Substitutions at the interface of a nanobody with elongation factor 1-beta

The starting design is a 125-residue nanobody modelled against strands and adjoining loops of elongation factor 1-beta from a Candidatus Aenigmatarchaeota archaeon. It meets this surface with all three complementarity-determining regions (CDRs) and part of its framework. All structures and binding effects described here are computed rather than measured.

Target sequence: MGQATVIVTYKITPEGLEVDIEKLKKALQKFKPQKLEIEPIAFGLNAIKMVKVLPEIEGEADKLAAEIEKLPGVQTVDIIEMTRGL

Starting nanobody sequence: QVQLVESGGGLVQAGGSLRLACIASGRTSRIVAMAWFRQAPGKEREFVAAIIISDGSKYYGESVKGRFTISRDNAKNTVYLQMNRLKPEDTAVYFCAADYDLDDSYDVDNREIFWGQGTQVTVSS

Predicted starting complex, target first:
């Protein structure tokens, strides 16, 4: 029974094929995520799944999404899963 | 196997709109994603837009963002490209493409792209 936390999975969609997906992945490291995974999709397109444990505080997951959206080459950031941590 | 048939191309004035349709037939359950590409005379085929079948995620080429919208009719195996604020630079043959899962593994290394025959879009100034 620890600090109340949530495990948030973000799907980060690049602006298009011209975005350097490895450079974007490196830029995401500054948020200290638990996991970053490049997900090949189709037609040479990739997305990045980012798992981040956050305090269970209203607005924290959305604040991080907004910060990620500021990165060059990011089209959208979607929260695709949110589960309570321990 | 799948077959793709495009329609909706034509001649339009700059600033105008067109809506392309691509109807897929055959073993459409194996289609992972559908896309639009275009090719102008003397140029390489250029990515325009894609939609992922499983979750509806949409992707756009830099030159068409904010002007073009890809969409899908879930019931009809049909993908649309709504093209607004058309420019002469958008003149091209537009091709529908399907990313097809050859062995139902969903593995990106075991896929094939099927192409339609193309539909001409001409934007006059």
């Amino acid at each position: 029974m620890g600090q109340a936390t949530v495990i948030v999975t973000y799907k980060i969609t690049p602006e298009g094929l011209e975005v350097d997906i490895e450079k974007l992945k490196k830029a995401l490291q500054k948020f200290k995520p638990q996991k970053l995974e490049i997900e090949p999709i189709a037609f040479g397109l990739n997305a990045i799944k980012m798992v981040k444990v956050l305090p269970e505080i209203e607005g924290e997951a959305d604040k991080l999404a907004a910060e990620i959206e500021k990165l060059p080459g990011v089209q959208t950031v979607d929260i695709i899963e949110m589960t309570r941590g321990l | 196997q799948v077959q793709l048939v495009e329609s909706g191309g034509g001649l339009v004035q700059a600033g105008g709109s067109l809506r392309l349709a691509c109807i897929a037939s055959g073993r459409t359950s194996r289609i992972v994603a559908m896309a639009w590409f275009r090719q102008a005379p003397g140029k390489e085929r250029e990515f325009v837009a894609a939609i992922i079948i499983s979750d509806g995620s949409k992707y756009y080429g830099e030159s068409v963002k904010g002007r073009f919208t890809i969409s899908r009719d879930n019931a009809k195996n049909t993908v649309y490209l709504q093209m607004n604020r058309l420019k002469p630079e958008d003149t091209a043959v537009y091709f529908c493409a399907a990313d097809y899962d050859l062995d139902d593994s969903y593995d990106v290394d075991n896929r094939e792209i099927f192409w339609g025959q193309g539909t001409q879009v001409t934007v006059s100034s």

Residues are numbered sequentially along each chain, without an antibody scheme. Target F43, on a loop, lies among binder A33, A35, F37, A97, D99 and I113. In CDR2, binder I52 and Y59 rest against target I41, D55 and S57 engage target K11, and K58 makes a backbone hydrogen bond to target Q75. Each mutant is compared with the parent sequence, meaning the best design up to that point.

Carrying S57N, the binder forms an interaction predicted to roughly match that of the parent sequence. The serine's hydrogen bond to target K11 gives way to glancing contact with target T13 and T76, and binder K65 loses its salt bridge to target E15. These losses have no evident net cost, and S57 stays.

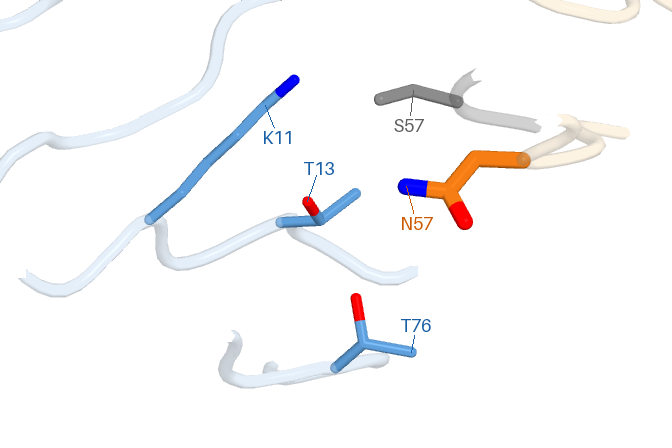
S57N beside target K11, T13 and T76, with the old side chain in gray, the new one in orange and target residues in blue. Throughout, dashed lines are the polar contacts of just the one model drawn; the text goes by what most predictions agree on, which may be fewer bonds.

For the A33D+A50L mutant, the predicted strength of binding shrinks. Binder A33 originally lies against target F43, while A50 grazes target F43 and L45. The mutant cannot be placed reliably, so a penalty for charge or bulk beside the phenyl ring is only an inference.

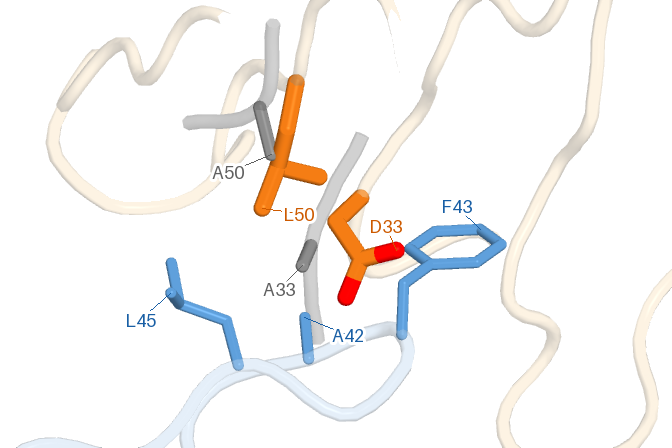
A33D+A50L with target A42, F43 and L45.

After A35F+I52Y, the computed affinity is far lower. In the parent sequence, A35 in CDR1 touches target F43 and I52 touches target I41. Two aromatic replacements may overfill these sites, although the mutant's position is too uncertain to show it.

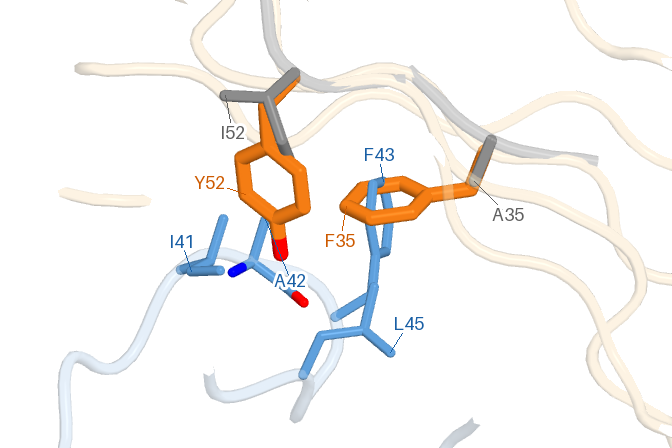
A35F+I52Y superimposed on the parent pose, with target I41, A42, F43 and L45.

The CDR3 pair D99E+V108P seems not to matter for predicted binding. Glutamate preserves the aspartate's packing against target A42 and F43 and its hydrogen bond to the F43 backbone, while proline takes over the contact with target P40. The parent sequence is unchanged.

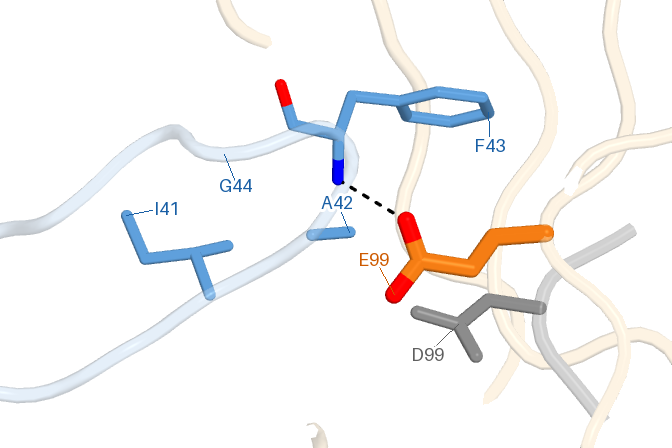
D99E with target I41, A42, F43 and G44.

With S57K+D99E, the modelled interaction is stronger than that of the parent sequence. Binder position 57 trades its hydrogen bond to target K11 for one to target T76 and a salt bridge with target D78, while E99 keeps the aspartate's contacts. A long, positive side chain reaching an acidic strand residue is a plausible explanation, though neither substitution is tested alone. Both are carried forward.

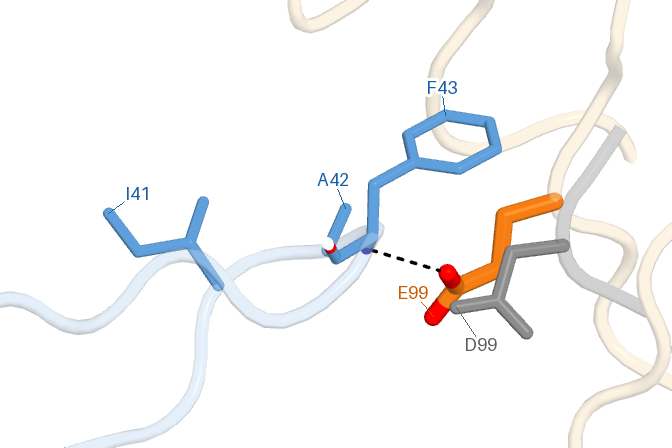
D99E with target I41, A42 and F43.

For K58T+V108P, the expected binding strength persists at about the same level. Binder T58 retains the backbone hydrogen bond to target Q75, a bond that need not depend on the side chain, and P108 meets target P40 as valine does. Neither is adopted.

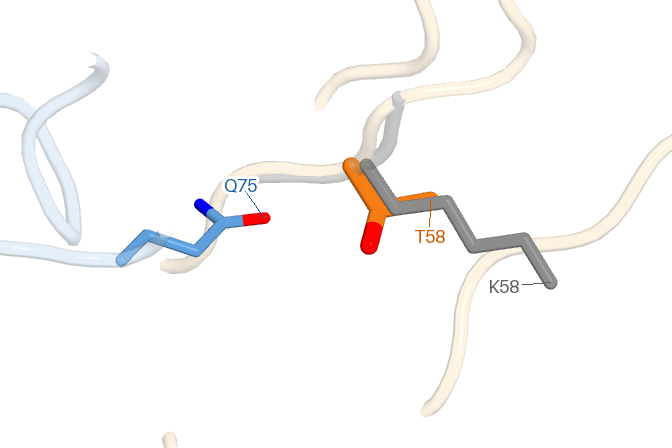
K58T beside target Q75.

After Y59W, the predicted affinity is far higher. The tyrosine lies against target T13, I41 and L45, whereas tryptophan covers target G16, L17, A42 and L45. Its larger ring probably fits the mostly nonpolar surface between loop and strand more fully, outweighing the lost hydrogen bond from binder K57 to target T76. W59 joins the parent sequence.

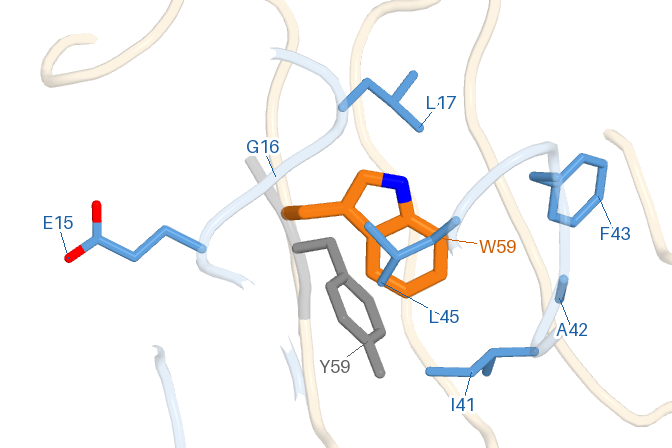
Y59W with target residues including G16, L17, I41, A42 and L45.

V32D+R111T appears to hurt modelled binding. Binder V32 brushes target I41 and R111 hydrogen bonds to its backbone, but neither replacement holds a stable contact with the target. Threonine is probably too short to stand in for arginine, although the new charge in CDR1 may also contribute.

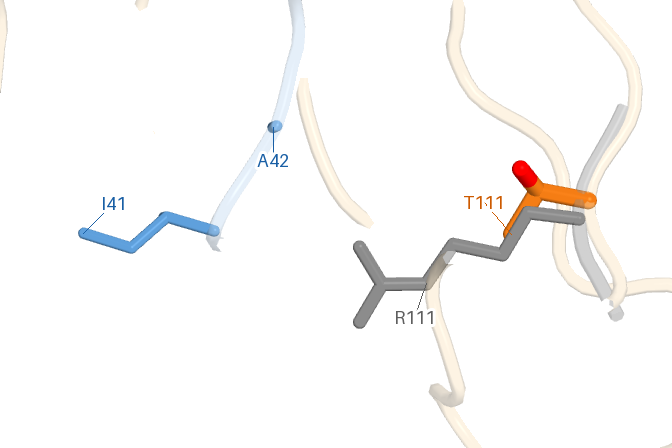
R111T with target I41 and A42.

Carrying A97V+E99T, the binder is predicted to interact more weakly than the parent sequence. Both positions still touch target F43, but T99 lacks the glutamate's hydrogen bond to the F43 backbone and its contact with target A42. Binder I113 also loses contact with F43, suggesting that the paired change disturbs the pocket around this ring.

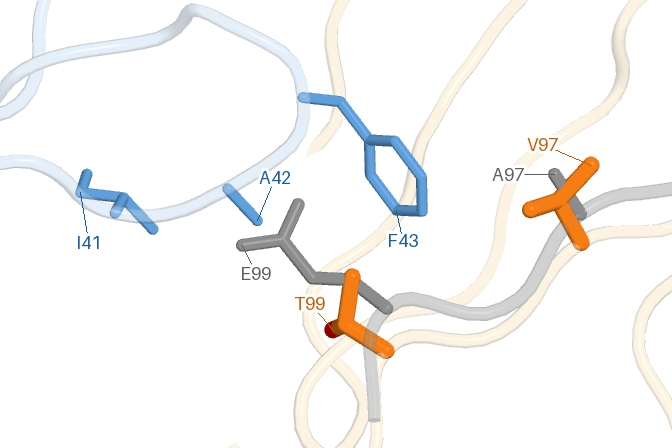
A97V+E99T with target I41, A42 and F43.

For the W59L mutant, computed binding strength falls sharply. Leucine keeps target L45 but no longer reaches G16, L17 or A42, and binder E62 ceases to rest against target E18. Hydrophobic character alone thus seems insufficient without the breadth of the indole ring.

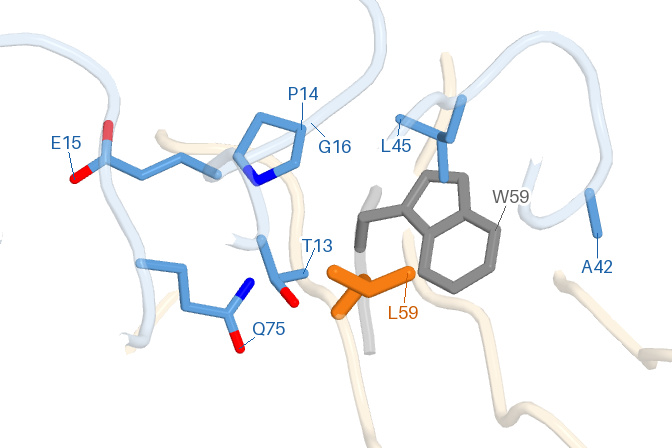
W59L with target residues including T13, G16, A42 and L45.

After A33F+A98V, the expected affinity is much lower. Both binder alanines border target F43, A33 closely and A98 only marginally. No dependable arrangement emerges for the mutant, but crowding of the pocket would fit the earlier results of enlarging its alanines.

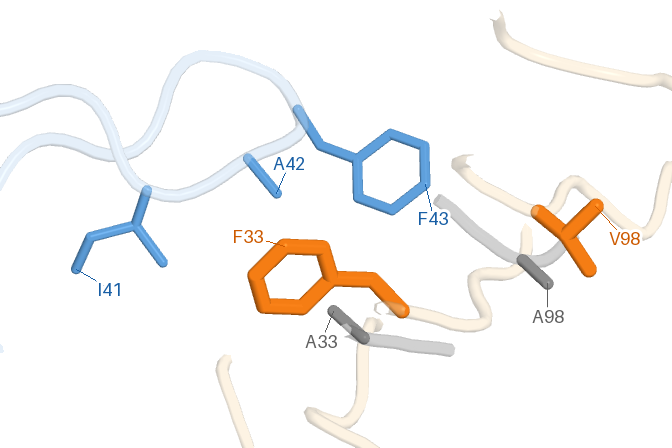
A33F+A98V with target I41, A42 and F43.

The double reversion W59Y+E99D seems to hurt predicted binding greatly. Tyrosine contacts target T13, G16 and L45 but gives up L17 and A42, while aspartate keeps its packing without the hydrogen bond to the backbone of target F43. Binder K57 regains its hydrogen bond to target T76, apparently without compensating.

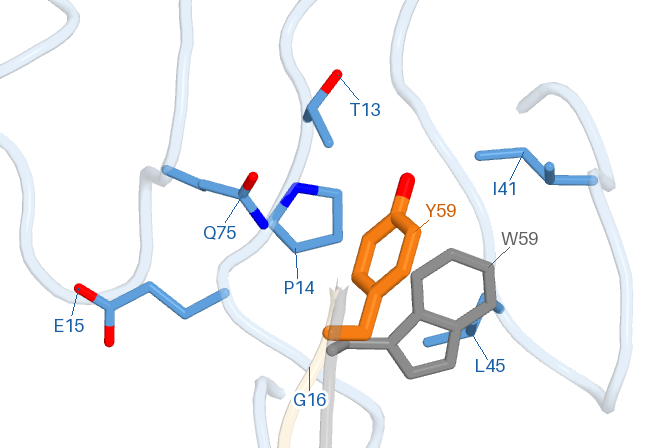
W59Y with target residues including T13, G16, I41 and L45.

With W59Y+D104G, the computed interaction is far weaker than that of the parent sequence. Binder position 104 makes no lasting target contact in either form. Tyrosine meets only target T13 and L45, and the loss of the tryptophan's packing may outweigh new hydrogen bonds from binder K57 to target T13 and T76.

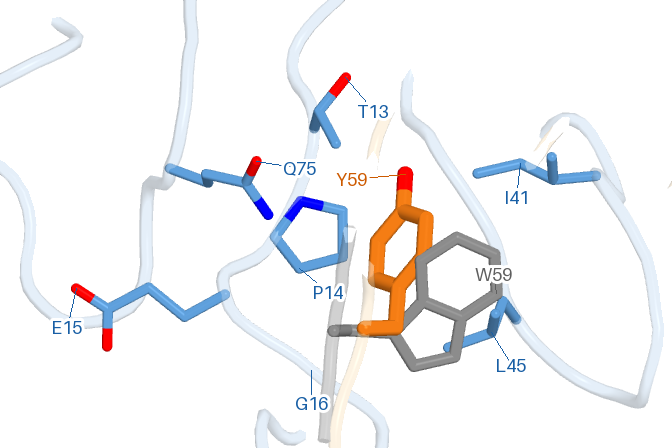
W59Y near target residues including T13, P14, L45 and Q75.

For M34I+W59Y, modelled binding strength drops steeply. Methionine and isoleucine at binder position 34 both merely skim target F43, while tyrosine again exchanges target L17 and A42 for T13. Similar losses with different accompanying substitutions point toward the shared reversion.

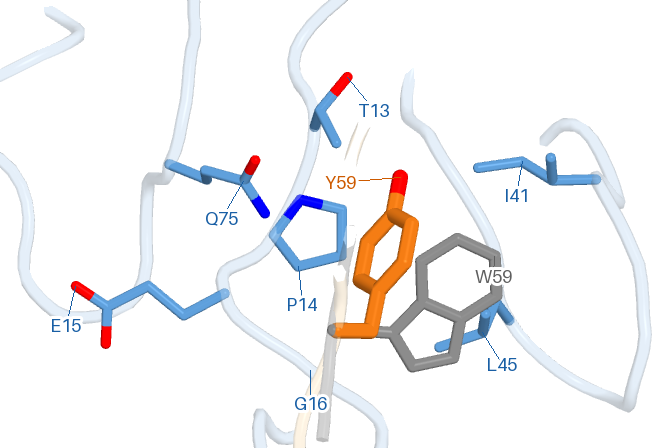
W59Y beside target residues including T13, E15, G16 and L45.

After K58S+Y106G, the predicted affinity is higher. Binder S58 keeps the backbone hydrogen bond to target Q75, and position 106 in CDR3 has no persistent target contact before or after. Binder K57 recovers its hydrogen bond to target T76, but contacts at the substituted sites do not explain the gain. The pair enters the parent sequence together.

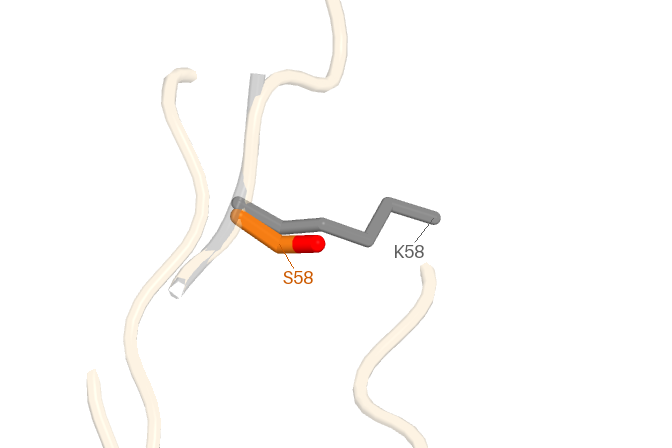
K58S, with no target residue near enough to be drawn.

M34V+W59Y appears to harm computed binding severely. Binder V34, like methionine, only grazes target F43, and tyrosine lies against target T13, P14, G16 and L45, leaving L17 and A42. Binder K57 loses its packing against target T76 but gains a hydrogen bond to target T13, and K65 pairs with target E15. These polar additions seem a poor exchange for the tryptophan.

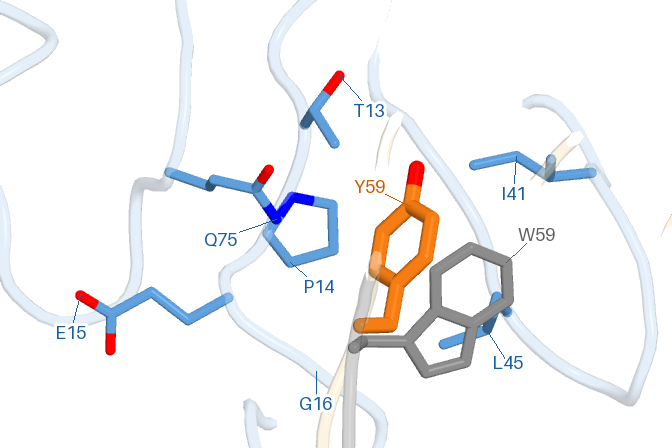
W59Y with target residues including T13, P14, G16 and L45.

Carrying W59Y+V108P, the binder forms a far weaker predicted interaction. Proline preserves the contact with target P40, and binder K65 gains a salt bridge to target E15, but tyrosine once more misses target L17 and A42. Since V108P occurs in earlier neutral mutants, the reversion is the likelier cause.

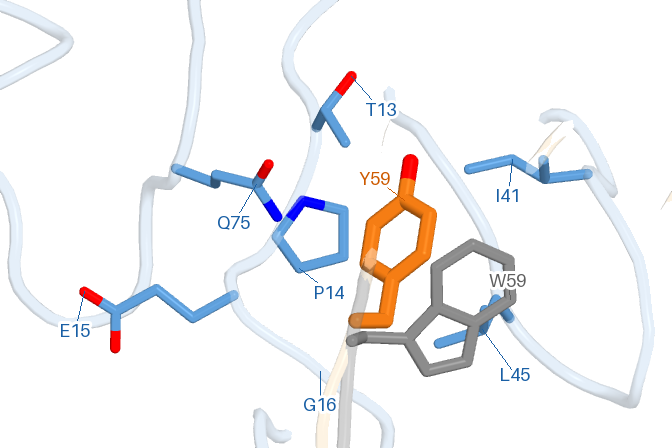
W59Y near target residues including T13, E15, G16 and L45.

The best design overall is S57K+K58S+Y59W+D99E+Y106G, which has a confidently modelled interface and is predicted to bind far better than the starting nanobody.

Final sequence: QVQLVESGGGLVQAGGSLRLACIASGRTSRIVAMAWFRQAPGKEREFVAAIIISDGKSWYGESVKGRFTISRDNAKNTVYLQMNRLKPEDTAVYFCAAEYDLDDSGDVDNREIFWGQGTQVTVSS

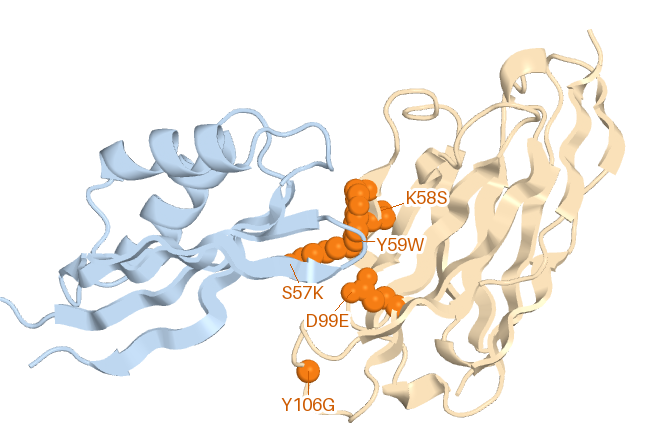
The whole final complex, with the target in pale blue, the binder in pale orange and side chains that differ from the start as orange spheres.

The predictions favor a binder that encloses target F43 in a nonpolar pocket, formed here by alanines at binder positions 33, 35, 50 and 97 together with F37 and I113. Their clearest preference is for tryptophan at binder position 59, spanning target G16, L17, A42 and L45. Around this core, they favor K57 reaching target T76 and D78, glutamate or possibly aspartate at 99 near target A42 and F43, and I52 and the long side chain of R111 at target I41. Binder position 58 keeps its backbone bond with lysine, threonine or serine, and 108 appears to accept valine or proline. The predictions argue against tyrosine or leucine at 59 and, on the less direct evidence of paired substitutions, against threonine at 99 or 111 and bulky or charged replacements for the pocket alanines.